# Nanobody changes at the interface with the Doc toxin

The target is the bacterial Death on curing protein, or Doc toxin: MACEFHPAANGELFDAVTYYDSINLDLGNQFIQEVEQALDRIEQYPQAWAALSENTRRCRLQSFPYGVVYQVAAQGILIVAIMHLQRKPGYWSDRFT

The starting binder is a nanobody (VHH): QVQLQESGGGLVQAGGSLRLSCAASGRTSSYDNMGWYRQAPGKEREFVATINRDGNTDYADSVKGRFTISRDNAKNTVYLQMNSLKPEDTAVYYCAAAYKFISRDSFRDPEGVNYWGQGTQVTVSS

Predicted complex (target, then binder):
Amino acid sequence: MACEFHPAANGELFDAVTYYDSINLDLGNQFIQEVEQALDRIEQYPQAWAALSENTRRCRLQSFPYGVVYQVAAQGILIVAIMHLQRKPGYWSDRFT
Amino acid sequence: QVQLQESGGGLVQAGGSLRLSCAASGRTSSYDNMGWYRQAPGKEREFVATINRDGNTDYADSVKGRFTISRDNAKNTVYLQMNSLKPEDTAVYYCAAAYKFISRDSFRDPEGVNYWGQGTQVTVSS
């Protein structure tokens, strides 16, 4: 499978999971599950989600105020951010070429 | 959370063997690749070996043929059998784990690891 995380996106994922774990472990588990489900849907339908910029799209999670920001490239899908939706779009612009 | 507990480190003569263990607890169903990194004094942490739940393995070139990683999924434990040890293998060995959607290639980079153990010292004397 060619779905890869940018290191900064992996860090954001870990930070979000850590935050929800501090509330309770069930929320952390649910967050991971929803990210996994989003990745599955992105892999199946990479063009289905709204574009944020050239070659960058965002798939929102169902239960959390986060989106999976990704880029479709020739080699596969790059996960650019696990973005809290209150953040300014484009803050991840230096993560890809 | 995932907690990783290493054991089995120690002092051994060159040419000897050690077996490291790493028991995982917490949300163990959420990750796939587990493995080992090591860090010698004054050096960066480097990849050693990884194994996924299906038993597929990968090794750093410096340890191929000498180290064997294995896994007991029922116990959520990974093992590193280290044979033909050399003084250059002296390091703190860290257990590592990553979520199941993190690729094996990404796991070879420390930034692709989600959980780290506290480390166990392996010292190989000449």

The site on Doc is mostly helical. It offers hydrophobic side chains (L13, F14, V17, I32, V35, L39) among polar and acidic ones (N10, D21, N29, E36), and a strand adds E4 and F5. The nanobody meets it through CDR3 and CDR1.

All structures and binding effects here are computed predictions, not experimental measurements. Every change is in the binder, and residues are numbered sequentially along each chain, not by an antibody scheme.

## Y99F/G112Y

In the starting CDR3, Y99 rests against target L13 and I32, while G112 only grazes target N10. Y99F/G112Y is predicted to improve binding and is carried forward.

F99 lies against target L13, F14 and V17. Y112 covers target F5, H6, P7 and N10, hydrogen-bonding to the F5 backbone and, through its own backbone, to N10. The added packing may explain the gain, though this design cannot divide the credit between the changes.

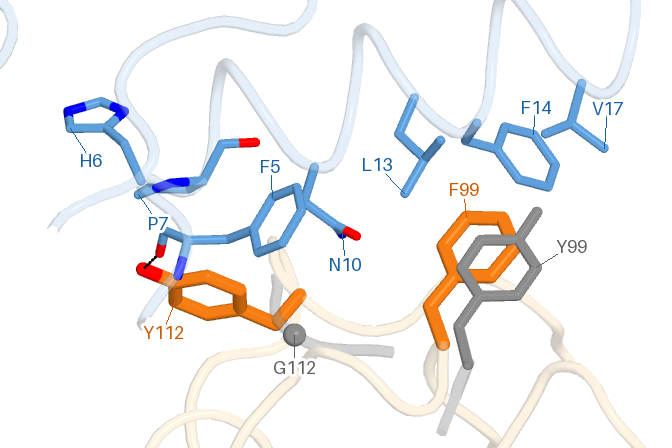
Y99F/G112Y with target F5, N10, L13 and F14, showing old side chains in gray, new ones in orange and target residues in blue. Only one of the repeated predictions is pictured each time, with dashes for its possible hydrogen bonds; only those that persist from model to model count as bonds in the text.

## E111M

E111 in CDR3 touches target P7. E111M leaves predicted binding about equal to that of the best design so far, and is not kept. Methionine touches P7 too, suggesting that this contact needs no charge.

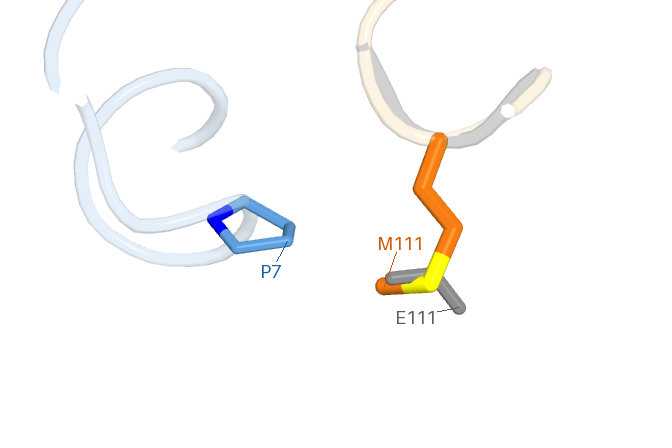
E111M beside target P7.

## F101V

F101 in CDR3 sits among target F5, L13, V35, E36 and L39. Introducing F101V is expected to lower binding, so F101 stays. Valine reaches only F5 and L39, and is probably too small to fill this largely hydrophobic patch.

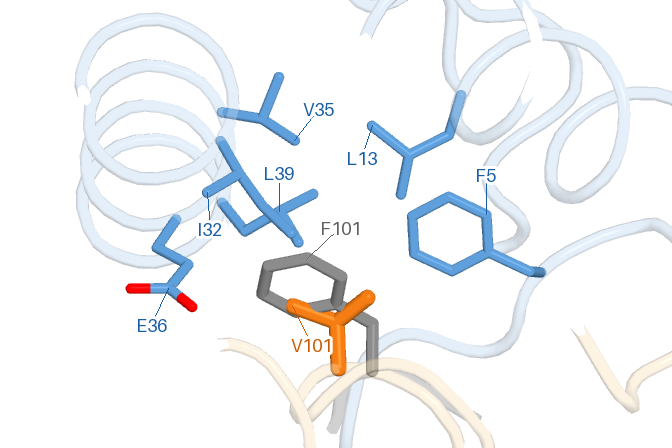
F101V among target F5, L13, V35 and L39.

## K100P/D105S

In CDR3, K100 lies along target E36 and forms a salt bridge with it, while D105 has no lasting target contact. K100P/D105S impairs predicted binding and is dropped.

Proline touches target I32 and E36 but cannot form the bridge, and S105 stays uninvolved. The lost charge pair is a plausible cause, although neither change is tested alone.

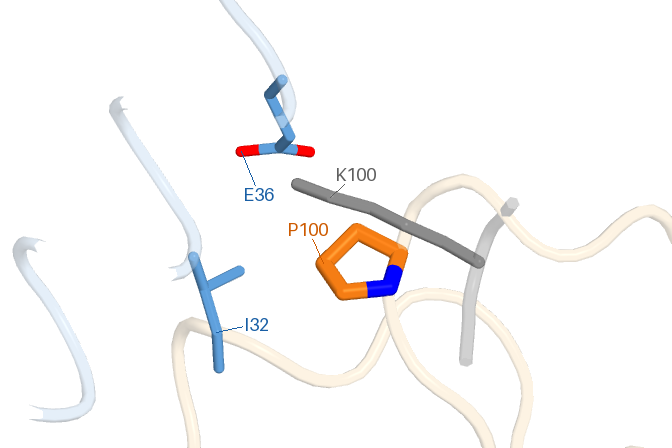
K100P beside target I32 and E36.

## R27W

R27 in CDR1 forms a salt bridge with target D21, hydrogen-bonds to N29 and leans on G28 and I32. R27W gives a weaker predicted binder, so arginine stays. Tryptophan finds no stable contact, suggesting that bulk cannot replace arginine's charge and flexible reach.

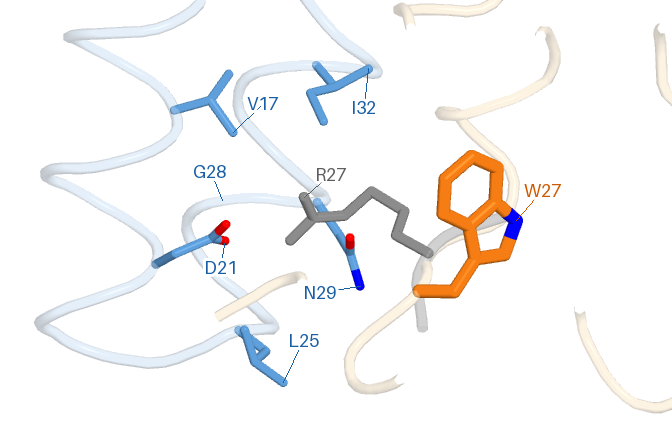
R27W near target D21, N29 and I32.

## N114P

N114 in CDR3 hydrogen-bonds to target N10 and touches F14. Introducing N114P lowers modelled binding, and the change is discarded. Proline keeps the F14 contact but loses the bond to N10, as does the backbone of binder Y112. These missing bonds may account for the cost.

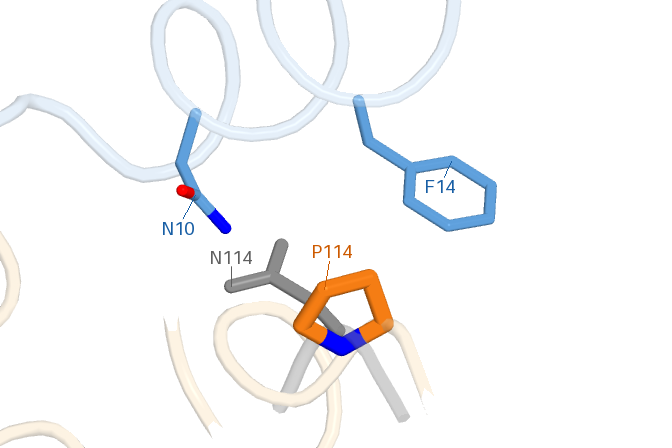
N114P with target N10 and F14.

## S103W

S103 in CDR3 hydrogen-bonds to target E4. S103W is predicted to impair binding severely and is not kept. The design cannot be placed reliably on Doc, so its contacts are unknown. Tryptophan may be too large for a spot that suits a small polar residue.

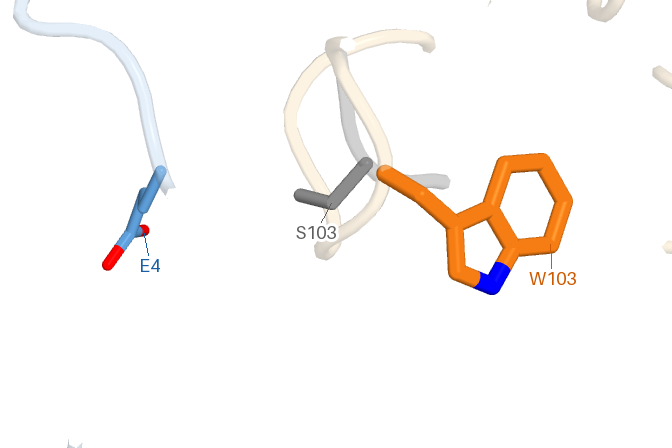
S103W near target E4.

## F101N

F101N puts a small amide in place of the ring that contacts target F5, L13, V35, E36 and L39. It leaves a weaker binder in the prediction and is dropped. Like valine, asparagine retains only F5 and L39, which again points to a need for a large side chain.

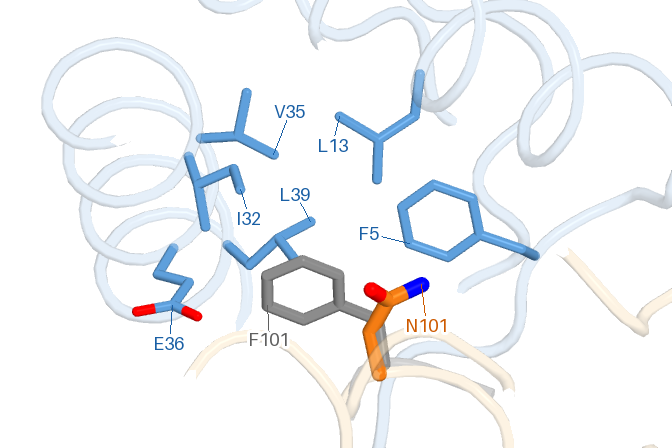
F101N among target F5, L13, V35 and L39.

## Y112M

Binder Y112 spans target F5, H6, P7 and N10 and hydrogen-bonds to the F5 backbone. Introducing Y112M is expected to leave binding roughly intact, and the best design so far keeps tyrosine.

Methionine gives up H6 and the bond to F5, but preserves the other packing and the backbone bond to N10. Covering this surface seems to matter more than bonding to F5.

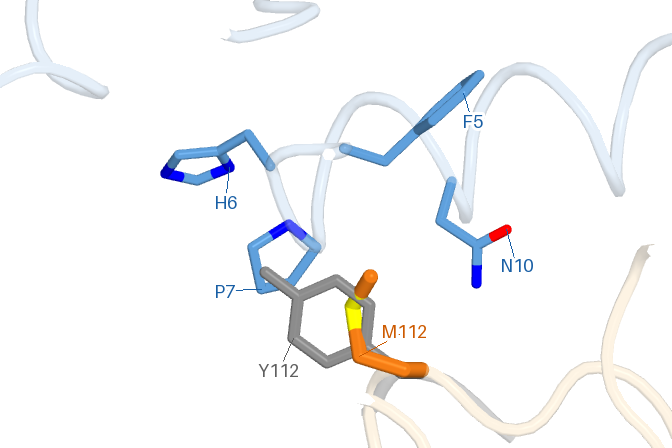
Y112M against target F5, H6, P7 and N10.

## R27G

R27G removes the side chain that reaches target D21, G28, N29 and I32. The change is predicted to impair binding and is set aside. Glycine makes no persistent contact, so the loss of arginine's interactions is the likely cause.

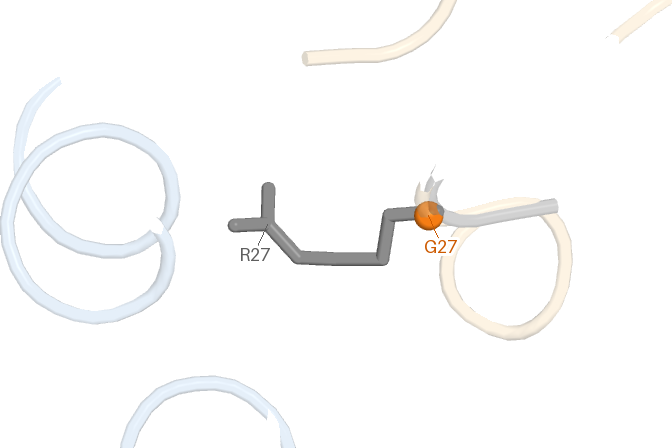
R27G, with the old binder laid onto the new pose and no target residue near enough to draw.

## R27Y/Y115F

Binder R27 pairs with target D21, and Y115 in CDR3 rests on target F14. R27Y/Y115F yields a weaker predicted binder, and neither change is kept.

Y27 touches target N29 and I32 and hydrogen-bonds to Q33, but the salt bridge is gone. F115 still meets F14. This makes position 27 the likelier cause, without excluding a cost at 115.

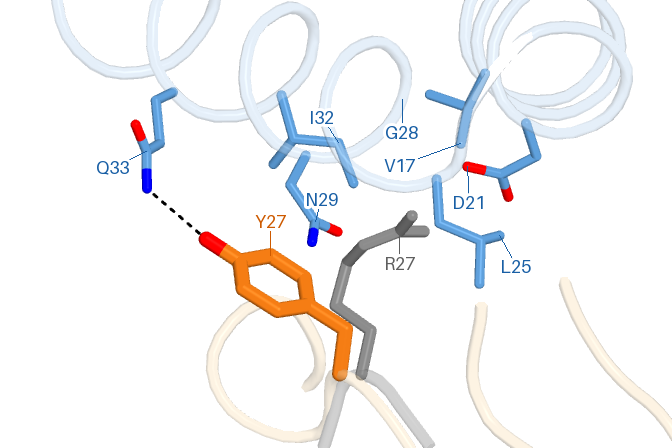
R27Y near target D21, N29, I32 and Q33.

## R27K/F99Y

R27K/F99Y swaps the partner of target D21 for another positive residue, and restores tyrosine where F99 touches target L13, F14 and V17. Introducing the pair sharply lowers predicted binding, so both are dropped.

No trustworthy pose emerges to explain this. Lysine's shorter reach or a hydroxyl against a hydrophobic surface could contribute, but their effects cannot be separated.

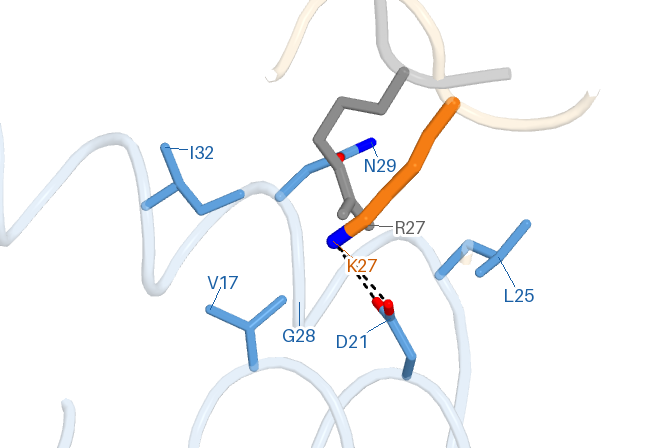
R27K near target D21, N29 and I32.

## K100A

K100A trims away the lysine that pairs with target E36. It is predicted to impair binding greatly, and K100 stays. Alanine hardly reaches E36. Since the K100P design also loses the salt bridge and fares worse, that charge pair is probably important.

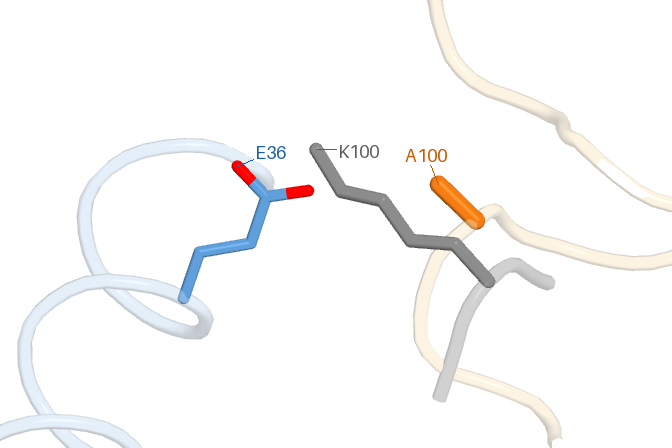
K100A beside target E36.

## F101Y

F101Y adds a hydroxyl to the ring lodged among target F5, L13, V35, E36 and L39. It leaves the nanobody about as good a predicted binder, and is not adopted.

Of those contacts, tyrosine keeps F5 and L39, and it adds a hydrogen bond to target D40. Binder S30 also gains a bond to target E36. These bonds, absent with valine and asparagine, may offset the lost packing.

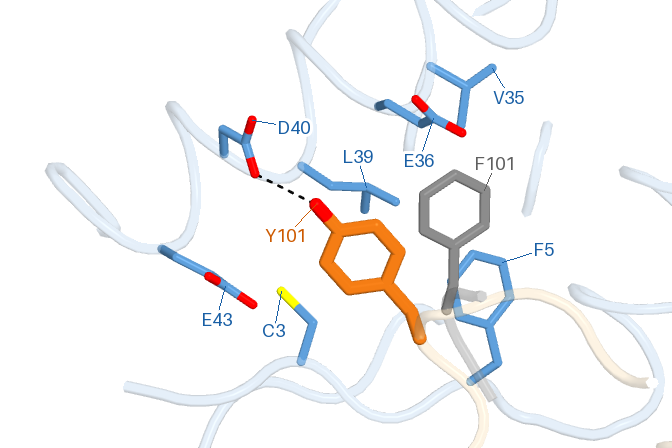
F101Y with target F5, E36, L39 and D40.

## N114Q

N114Q lengthens the amide side chain that bonds to target N10 and touches F14. Introducing it is expected to lower binding steeply, so asparagine stays. The modelled placement is too uncertain to read contacts from. Together with N114P, the result suggests that both the amide and its exact reach matter.

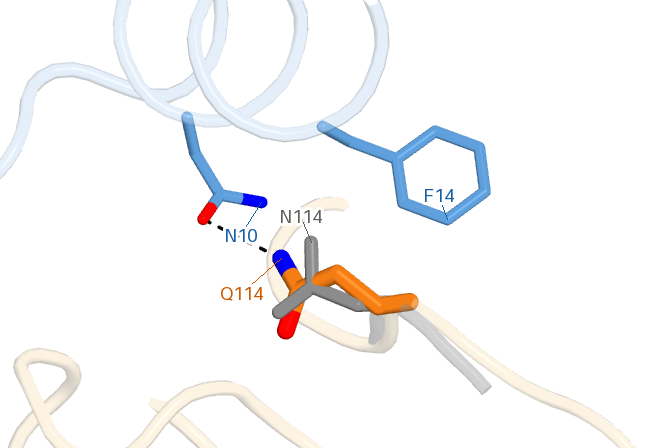
N114Q with target N10 and F14.

## F99S/E111F

Binder F99 contacts target L13, F14 and V17, and binder E111 contacts target P7. F99S/E111F heavily impairs predicted binding and is discarded.

There is no dependable structure to interpret. Since position 111 tolerates methionine, losing the ring at 99 is a reasonable suspect, but phenylalanine at 111 may also fit poorly.

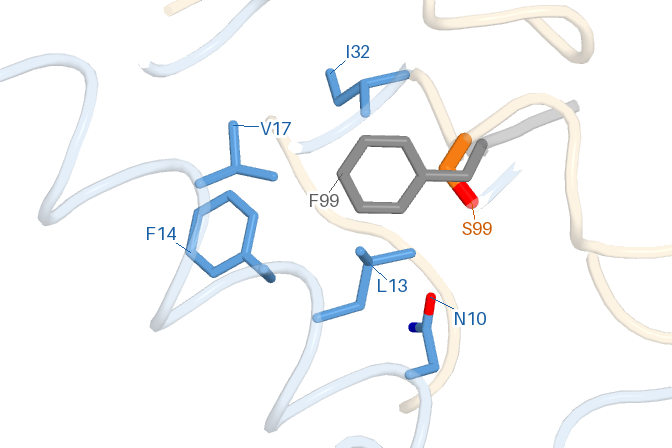
F99S near target L13, F14 and V17.

## I102L/Y112V

In CDR3, I102 touches target F5 and N10, while Y112 covers both of those plus H6 and P7. I102L/Y112V leaves a weaker modelled binder and is not kept.

L102 makes the same contacts as isoleucine, whereas V112 merely brushes N10. Valine is probably too short to cover the surface that tyrosine and methionine reach, though I102L may contribute.

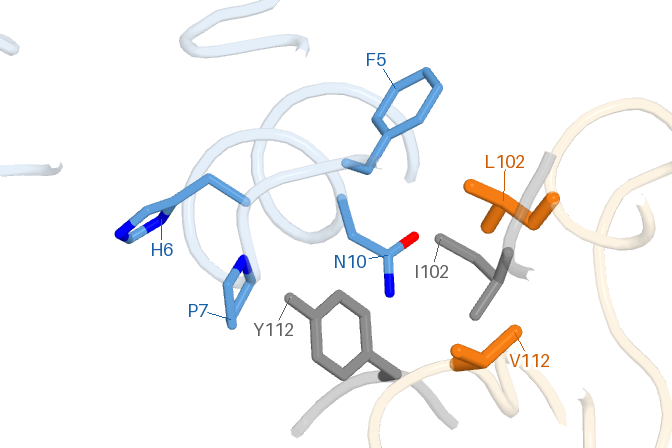
I102L/Y112V against target F5, H6, P7 and N10.

## Y31I

Y31 in CDR1 has no consistent contact with Doc. Introducing Y31I is predicted to raise binding greatly over the best design so far, and the change is kept.

I31 has no regular target contact either. Elsewhere, binder Q1 in the framework gains a hydrogen bond to target T18, and binder K100 loses its packing against target E36 while keeping the salt bridge. These shifts do not clearly explain so large a gain; an indirect effect on CDR1 shape is possible.

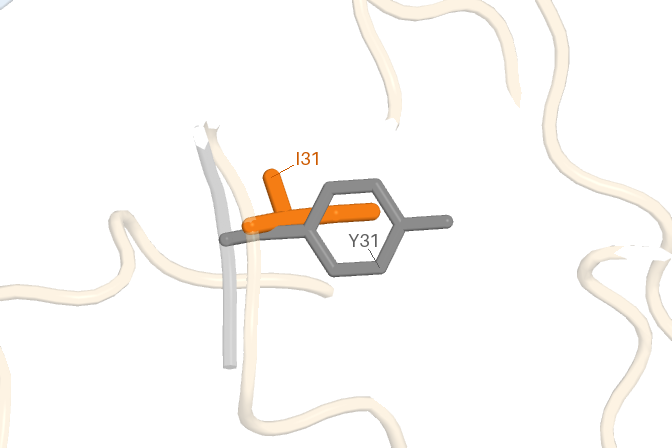
Y31I, with no target residue near enough to draw.

## Y31I/Y99F/G112Y

The best design overall carries Y31I/Y99F/G112Y. It is predicted to bind far better than the starting nanobody, and its interface is modelled with confidence.

Its sequence is: QVQLQESGGGLVQAGGSLRLSCAASGRTSSIDNMGWYRQAPGKEREFVATINRDGNTDYADSVKGRFTISRDNAKNTVYLQMNSLKPEDTAVYYCAAAFKFISRDSFRDPEYVNYWGQGTQVTVSS

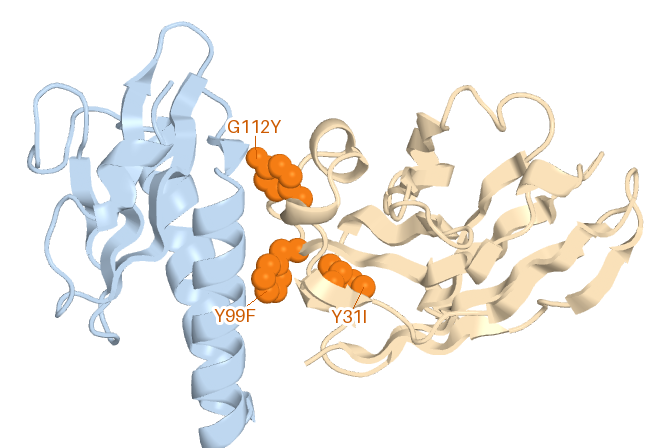
The final complex, with Doc in pale blue, the nanobody in pale orange and the Y31I/Y99F/G112Y side chains as orange spheres.

## What Doc wants from a binder

The predictions favor large hydrophobic side chains in CDR3. Binder F99 covers target L13 and F14, an aromatic ring at 101 sits by target F5 and L39, and tyrosine or methionine at 112 spans target F5, P7 and N10. Binder I102 and Y115 add packing against target F5 and F14, respectively.

Around these, they favor specific polar partners: binder R27 for target D21, K100 for target E36, N114 for target N10, and the small S103 near target E4. Isoleucine is preferred to tyrosine at 31 despite making no steady contact, while position 111 accepts glutamate or methionine.

They argue against small side chains at 101, and probably at 99 and 112, against removing either salt bridge, and against tryptophan at 103. Even conservative changes call for care, since N114Q and R27K/F99Y both bring large predicted losses.